Side-chain changes in a nanobody against a CFEM domain-containing protein

The starting design is a 118-residue nanobody set against a largely helical site on a CFEM domain-containing protein from Botryosphaeriales. All structures and changes in binding described here are predicted, not measured.

Target: MKFFTAAAVAALAAFATAYTNDDMPACAKPCIAKASKQVGCGEDDIPCHCDKLQDLTSKAADCVVSGCSDEDLIKTQQVSKDVCNSQ

Starting nanobody: QVKLEESGGGLVQAGGSLRLSCAASGSPLRYYRAGWFRQAPGKEREFVADISPKGSITYYADSVKGRFTIYRDNYKNTVYLQMNSLKPEDTAVYYCNAGEVFFGLDYWGQGTQVTVSS

The two are predicted to dock like this:
Amino acid sequence: MKFFTAAAVAALAAFATAYTNDDMPACAKPCIAKASKQVGCGEDDIPCHCDKLQDLTSKAADCVVSGCSDEDLIKTQQVSKDVCNSQ
Amino acid sequence: QVKLEESGGGLVQAGGSLRLSCAASGSPLRYYRAGWFRQAPGKEREFVADISPKGSITYYADSVKGRFTIYRDNYKNTVYLQMNSLKPEDTAVYYCNAGEVFFGLDYWGQGTQVTVSS
């Protein structure tokens, strides 16, 4: 019984950090955080982000494009497009 | 959501040139990477060229390098494909593609026919 609680906690911790600490460029993270709040999602709430994807994207787009280089925009797209495929 | 409309296709003799245009509406094209794909009869759709949202990075299929140039004018909300030294094997329907810079969906135009005669 003790072993089940430790494993469950470790799995939840891994889930909580995977989205925010992935290879997302530093220029894009604040833009996504702001847009997340504007659509009524928690900052790390991946299911909510994917449920409201079009609205989140439209609210973040100008911030990300203005703040990121072309290289970082390509990286942002590569990192983010797989996030919702598993939802 | 962005809508894409291609134009500039047609019939041209081998060795000739065409410029394709992809006009975007409904959203500023600067929010998107853009590209061109083509599909010949009985073949799978294949990559031709791609351009980053701000236009500083381009990629080309080996079969078109040195002959085709992709460029964009975000002020005119348009992406172009300049096609020079055309060959009969370039005959295909050419599709414009735009991809969002994050969480991205891809958007496609309806295509424009390019036919290169010998």
């Amino acid at each position: 019984m003790k072993f089940f609680t430790a494993a469950a906690v470790a799995a939840l911790a891994a889930f909580a950090t995977a989205y925010t600490n992935d290879d997302m460029p530093a220029c894009a993270k604040p833009c996504i955080a702001k847009a997340s709040k504007q659509v009524g999602c928690g900052e790390d709430d991946i299911p909510c982000h994917c449920d409201k994807l079009q609205d989140l994207t439209s609210k973040a787009a100008d911030c990300v494009v203005s703040g990121c280089s072309d290289e970082d925009l390509i990286k942002t797209q590569q990192v983010s497009k797989d996030v919702c495929n598993s939802q | 959501q962005v809508k894409l409309e291609e134009s500039g296709g047609g019939l041209v003799q081998a060795g000739g040139s065409l410029r394709l245009s992809c006009a975007a509406s409904g959203s500023p094209l600067r929010y998107y990477r853009a590209g061109w794909f083509r599909q010949a009869p009985g073949k799978e759709r294949e990559f031709v060229a791609d351009i980053s949202p701000k236009g500083s990075i381009t990629y080309y299929a080996d079969s078109v390098k040195g002959r085709f140039t992709i460029y964009r004018d975000n002020y005119k909300n348009t992406v172009y494909l300049q096609m020079n030294s055309l060959k009969p094997e370039d005959t295909a329907v050419y599709y414009c593609n735009a991809g969002e810079v994050f969480f991205g969906l891809d958007y496609w135009g309806q295509g424009t026919q390019v036919t290169v005669s010998s």

Numbering is sequential along each chain. In CDR1, R30 forms a salt bridge with target D62, and Y31 lies beside it. CDR2 gathers hydrogen bonds around target D70. The CDR3 backbone bonds to target Q77, while the loop's F102 and F103 rest on mostly uncharged helix residues. Each candidate is made from the baseline, the best design up to that point, and compared with it.

With F to R at position 102 in place, the target is predicted to be engaged far worse than by the baseline. The phenylalanine covers target T57, A60, A61, V64 and T76, whereas the arginine reaches only K81. The pose shifts, and binder F103 loses its hydrogen bond to target S80. A charge probably suits this largely nonpolar patch poorly.

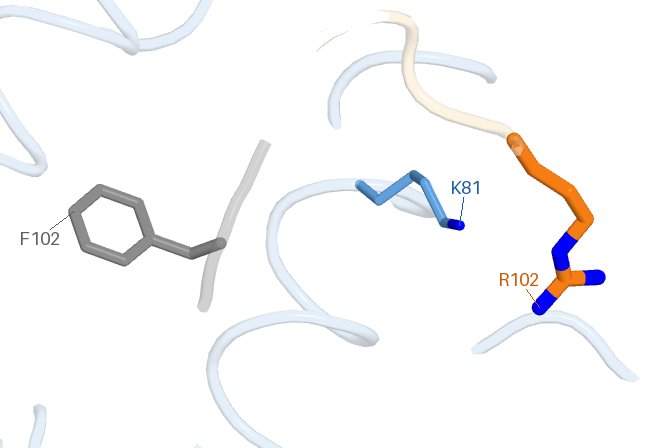
F to R at position 102 near target K81, with the old binder laid onto the new pose, the old side chain gray, the new one orange and target residues blue. Throughout, dashed lines are the polar contacts of just the one model drawn; the description keeps to bonds found in a majority of the models.

With G to E at position 55, the binder appears in the model to bind less tightly. The backbone hydrogen bond to target D70 survives, but the glutamate adds no contact, and binder F103 loses its hold on target S80 and V83. Placing an acid near D70, or restricting a flexible glycine, may be the cost.

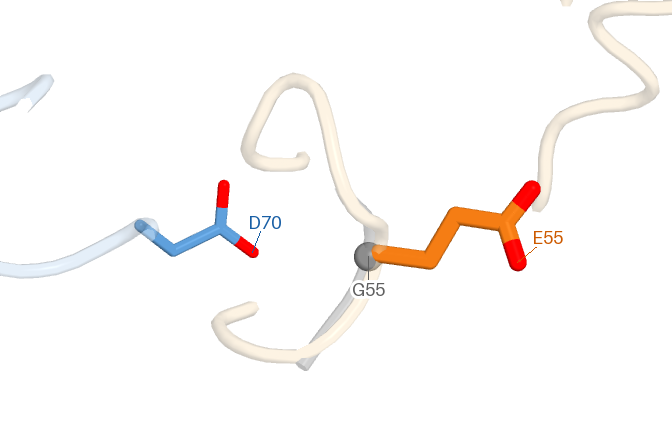
G to E at position 55, with target D70.

Modeling suggests that, upon changing G to H at position 99, the binder retains its affinity. This CDR3 position, previously just grazing target Q77, now bonds to it through the backbone, while binder V101 loses its own bond there. The exchange seems even, and glycine stays.

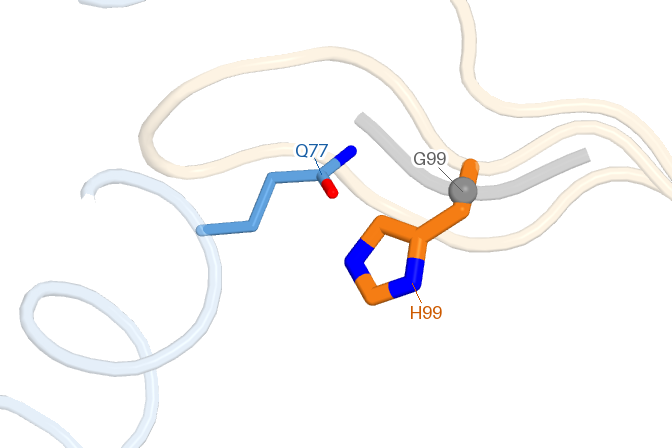
G to H at position 99, with target Q77.

For I to S at position 57, the prediction is that binding worsens. This CDR2 isoleucine lies across target D70, E71 and I74, but serine only brushes D70. The small polar side chain presumably leaves I74 and the carbon stems of the two acids less well covered.

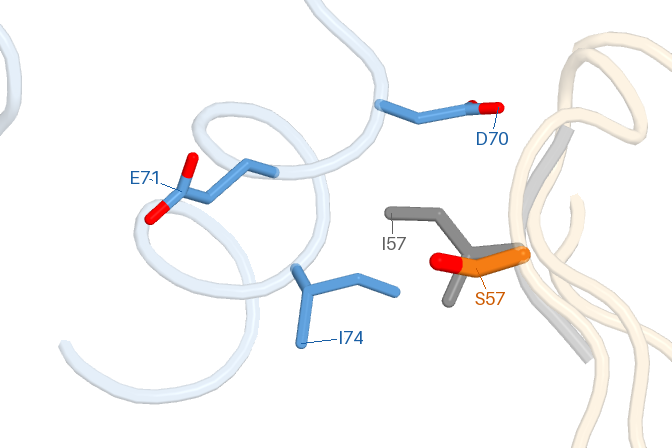
I to S at position 57, with target D70, E71 and I74.

Given Y to L at position 31, the candidate is expected to surpass the baseline in binding. Leucine meets the same target residues as tyrosine, A61, D62 and V65, so any advantage may lie in fit or in CDR3, which gains contacts with target L53, T57 and V65. This candidate becomes the baseline.

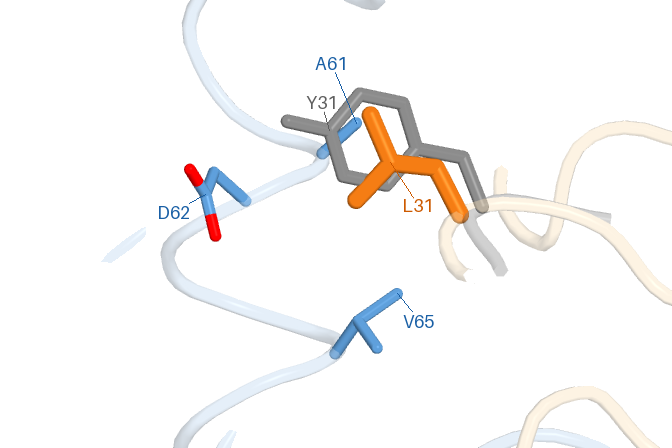
Y to L at position 31, with target A61, D62 and V65.

With L to Q at position 31, the modelled binder engages the target worse than the baseline does. Glutamine keeps target A61 but lets go of D62 and V65. Leucine and tyrosine both offer a broad nonpolar surface, which a flexible amide probably cannot replace.

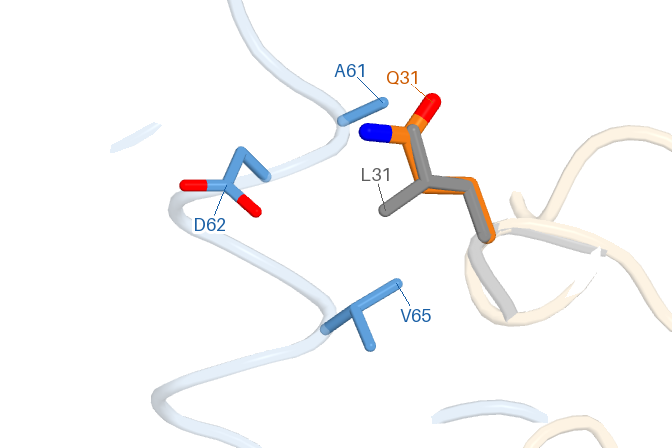
L to Q at position 31, with the old binder laid onto the new pose and target A61, D62 and V65 shown.

After S to N at position 52, the binder is predicted to bind less tightly. Serine hydrogen-bonds to target D70. Asparagine touches D70 and I74 without that bond, and binder I57 loses I74. The longer side chain may disturb the close fit of CDR2.

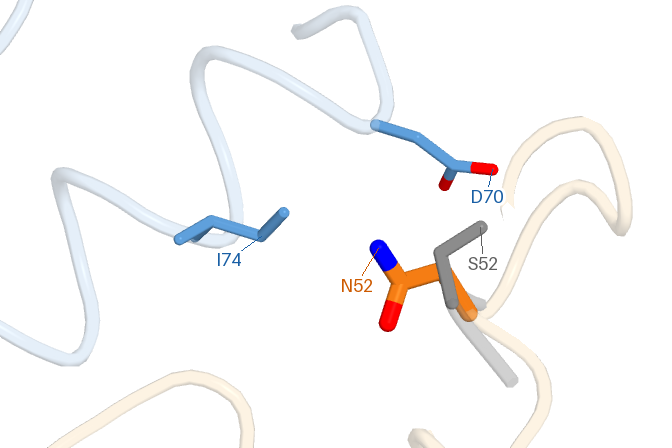
S to N at position 52, with target D70 and I74.

Modeling suggests that F to L at position 102 gains the binder affinity. In this baseline the phenylalanine touches target Y19, I32, T57, A60, T76 and S80, of which leucine keeps only I32 and T76. The contacts do not explain the gain, though a smaller hydrophobic group may settle more easily between the helices. The change is carried forward.

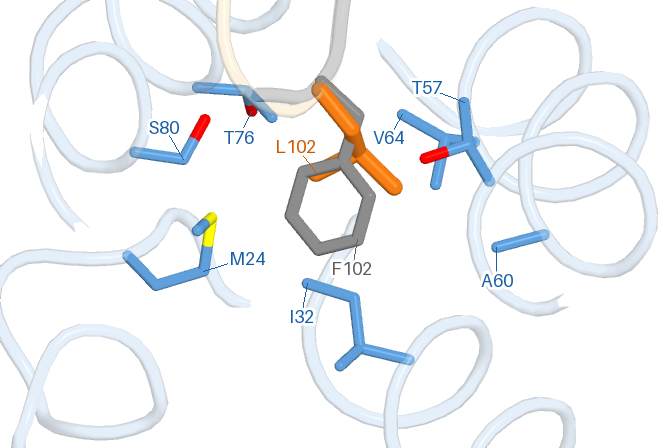
F to L at position 102, with target M24, I32, T57, A60, V64, T76 and S80.

When the change is R to K at position 33, predicted binding holds. The CDR1 arginine leans on target Q77, while lysine makes only glancing contact with I74 and Q77. Neither forms a salt bridge, which may be why they are interchangeable. The baseline keeps arginine.

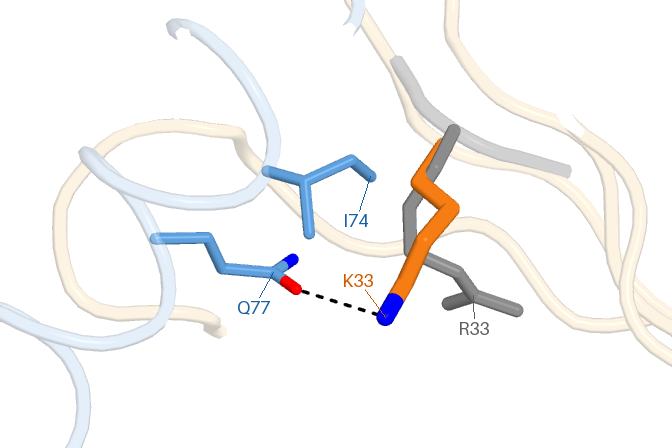
R to K at position 33, with target I74 and Q77.

Given I to S at position 57 and E to D at position 100, the candidate is expected to fall short of the baseline. Serine again gives up target E71 and I74, while aspartate preserves the contact with target T57 and the backbone bond to Q77. The serine was unfavorable alone and could account for the loss, but the aspartate's own effect is unresolved.

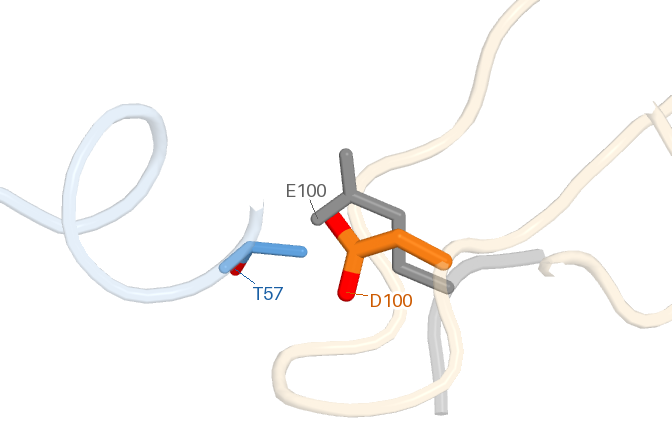
E to D at position 100, one of the paired changes, with target T57.

With S to Y at position 52 in place, the target is predicted to be engaged as well as by the baseline. Tyrosine loses the hydrogen bond to target D70 but lies against D70 and I74 and bonds to Q77. Binder I57 also gains a backbone bond to D70. These gains plausibly offset the loss, and serine is retained.

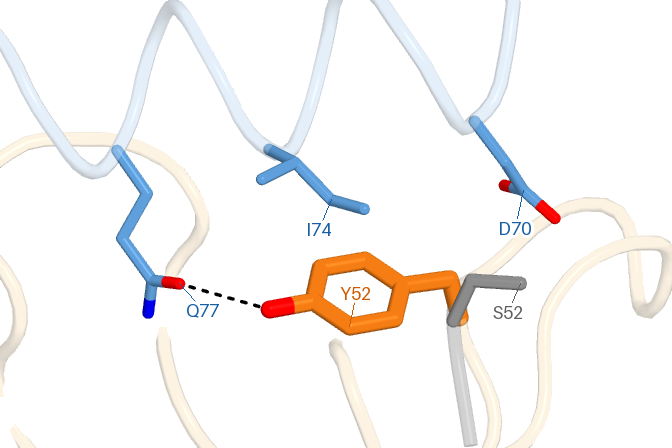
S to Y at position 52, with target D70, I74 and Q77.

With S to N at position 52 and V to F at position 101, the binder appears in the model to bind less tightly. Asparagine keeps the bond to target D70 this time, and phenylalanine repeats valine's contacts with target V65, L73 and Q77, but binder K54 loses V65. Asparagine was already unfavorable alone, so the loss cannot be assigned to the phenylalanine.

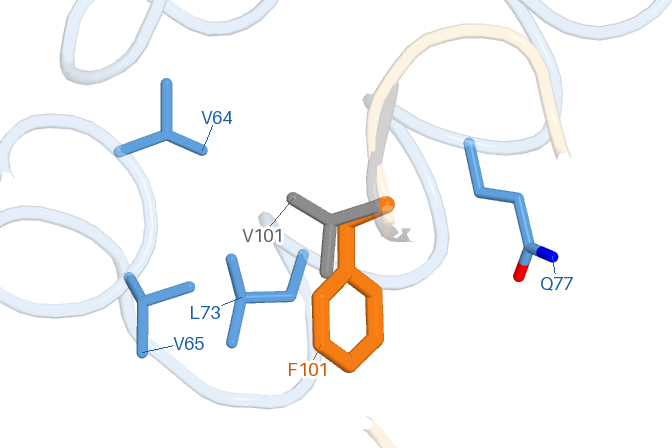
V to F at position 101, one of the paired changes, with target V64, V65, L73 and Q77.

Modeling suggests that, upon changing V to P at position 101, the binder loses affinity. The backbone bond to target Q77 persists, but proline trades target L73 for A61, and binder F103 loses target Y19 and V83. The rigid ring may reshape CDR3 enough to unseat its tip.

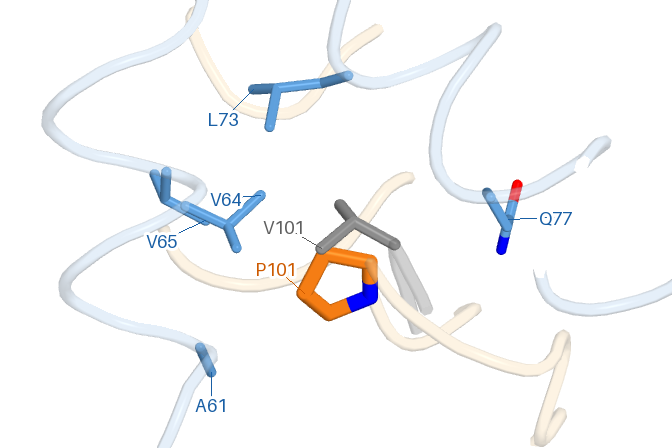
V to P at position 101, with target A61, V64, V65, L73 and Q77.

For F to V at position 103, computed binding worsens. The phenylalanine spans target Y19, L53, L56, S80, V83 and C84, and its backbone bonds to S80. Valine keeps only L53. It is hydrophobic too, but apparently too short to fill this pocket.

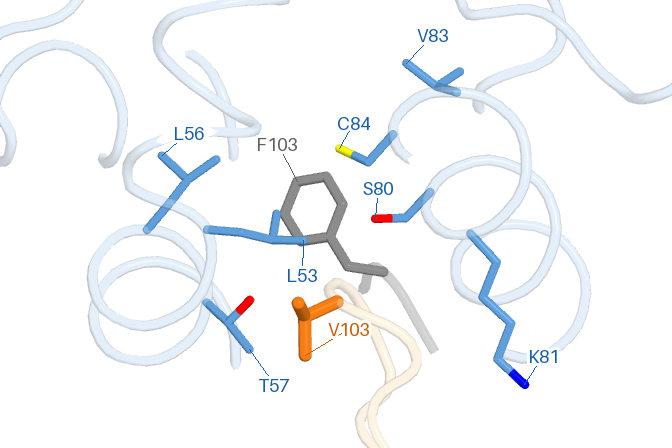
F to V at position 103, with target L53, L56, T57, S80, K81, V83 and C84.

Given L to I at position 105, the candidate is expected to equal the baseline. Leucine skims target Q54, whereas isoleucine rests against L53. This part of CDR3 seems peripheral enough to accept either shape, and leucine stays.

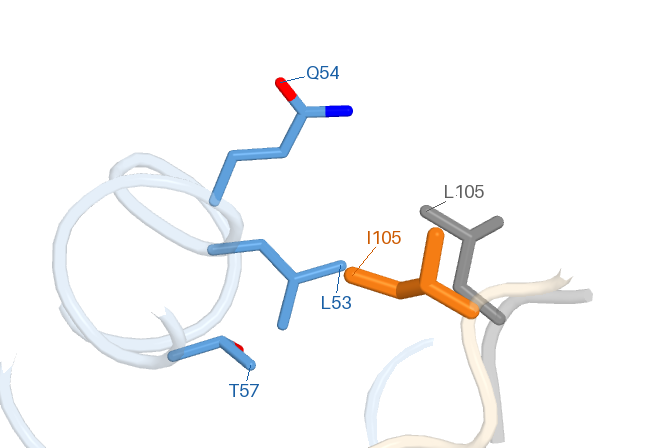
L to I at position 105, with target L53, Q54 and T57.

With L to Y at position 31 and R to I at position 33, the target is predicted to be engaged better than by the baseline. The restored tyrosine covers target A61, D62 and V65 and now hydrogen-bonds to D62. Isoleucine keeps target Q77 and adds I74, a natural partner for a branched hydrophobic side chain. Binder R30 also gains target V65, and binder G99 bonds to Q77. Tyrosine earlier fared worse than leucine, so its value may depend on its neighbors, but neither change is isolated here. Both enter the baseline.

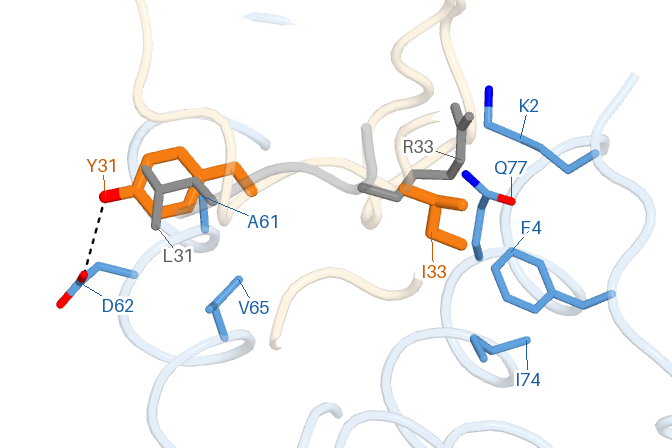
L to Y at position 31 and R to I at position 33, with target K2, F4, A61, D62, V65, I74 and Q77.

With I to L at position 33 and A to G at position 98, the modelled binder holds the target just as tightly. Leucine keeps target Q77 and exchanges I74 for F4, one nonpolar partner for another. Glycine gives up only a faint contact with target K2. Neither change is kept.

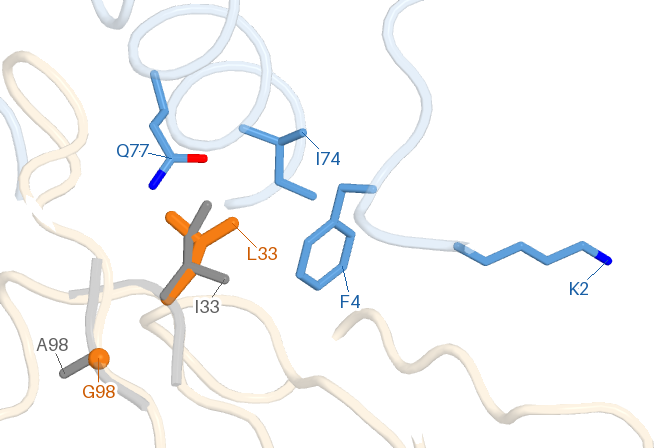
I to L at position 33 and A to G at position 98, with target K2, F4, I74 and Q77.

Modeling suggests that, upon changing S to T at position 56, the binder retains its affinity. Both residues bond to target D70 through backbone and side chain. The shared hydroxyl is probably what matters, and the baseline is unchanged.

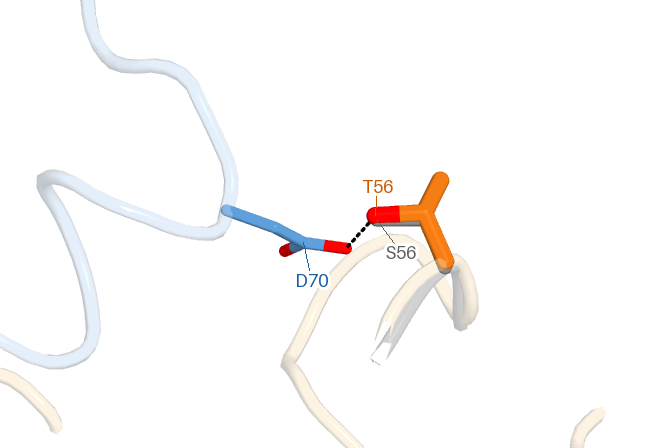
S to T at position 56, with target D70.

For S to R at position 52, predicted binding worsens greatly. Although opposite in charge to target D70, arginine forms no salt bridge and forfeits serine's hydrogen bond, merely lying against D70 and I74. Binder I57 loses target I74, and binder I33 loses Q77. Tyrosine was tolerated on an earlier baseline, so the likely problem is bulk and charge without a compensating bond.

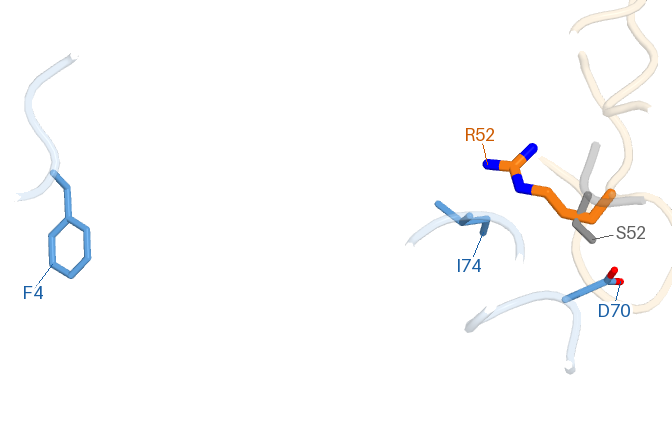
S to R at position 52, with target F4, D70 and I74.

The best design overall differs from the start by R to I at position 33 and F to L at position 102, with position 31 back at tyrosine. It is predicted to bind far better than the start, and its interface is modelled with confidence.

Final nanobody: QVKLEESGGGLVQAGGSLRLSCAASGSPLRYYIAGWFRQAPGKEREFVADISPKGSITYYADSVKGRFTIYRDNYKNTVYLQMNSLKPEDTAVYYCNAGEVLFGLDYWGQGTQVTVSS

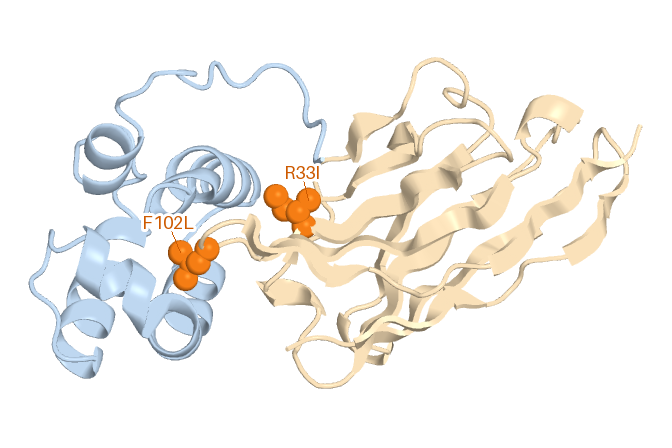
The whole final complex, with the target pale blue, the binder pale orange and the side chains that differ from the start as orange spheres.

The predictions favor a binder that combines a hydrophobic CDR3 tip with a compact hydrogen-bonding CDR2. Position 103 needs a large side chain such as phenylalanine for the pocket around target Y19, L53, L56 and V83. Position 102 does best with leucine, which finally sits against target I32, T57, A60 and V64, while the backbone at positions 99 to 101 holds target Q77. Around target D70, the favored arrangement is serine at 52, where tyrosine is also tolerated, glycine at 55, a small hydroxyl at 56 and isoleucine at 57.

In CDR1, the predictions favor tyrosine or leucine at 31 over target A61, D62 and V65, next to the salt bridge from binder R30. Position 33 does well with an aliphatic residue near target I74 and Q77, at least alongside tyrosine at 31. The final model also places binder D50, Y59, N97 and D106 against target K2 to F4, though no candidate changes those binder positions. The changes most disfavored are arginine at 52 or 102, followed by glutamine at 31, asparagine at 52, glutamate at 55, proline at 101, and shortening the hydrophobic side chain at 57 to serine or at 103 to valine.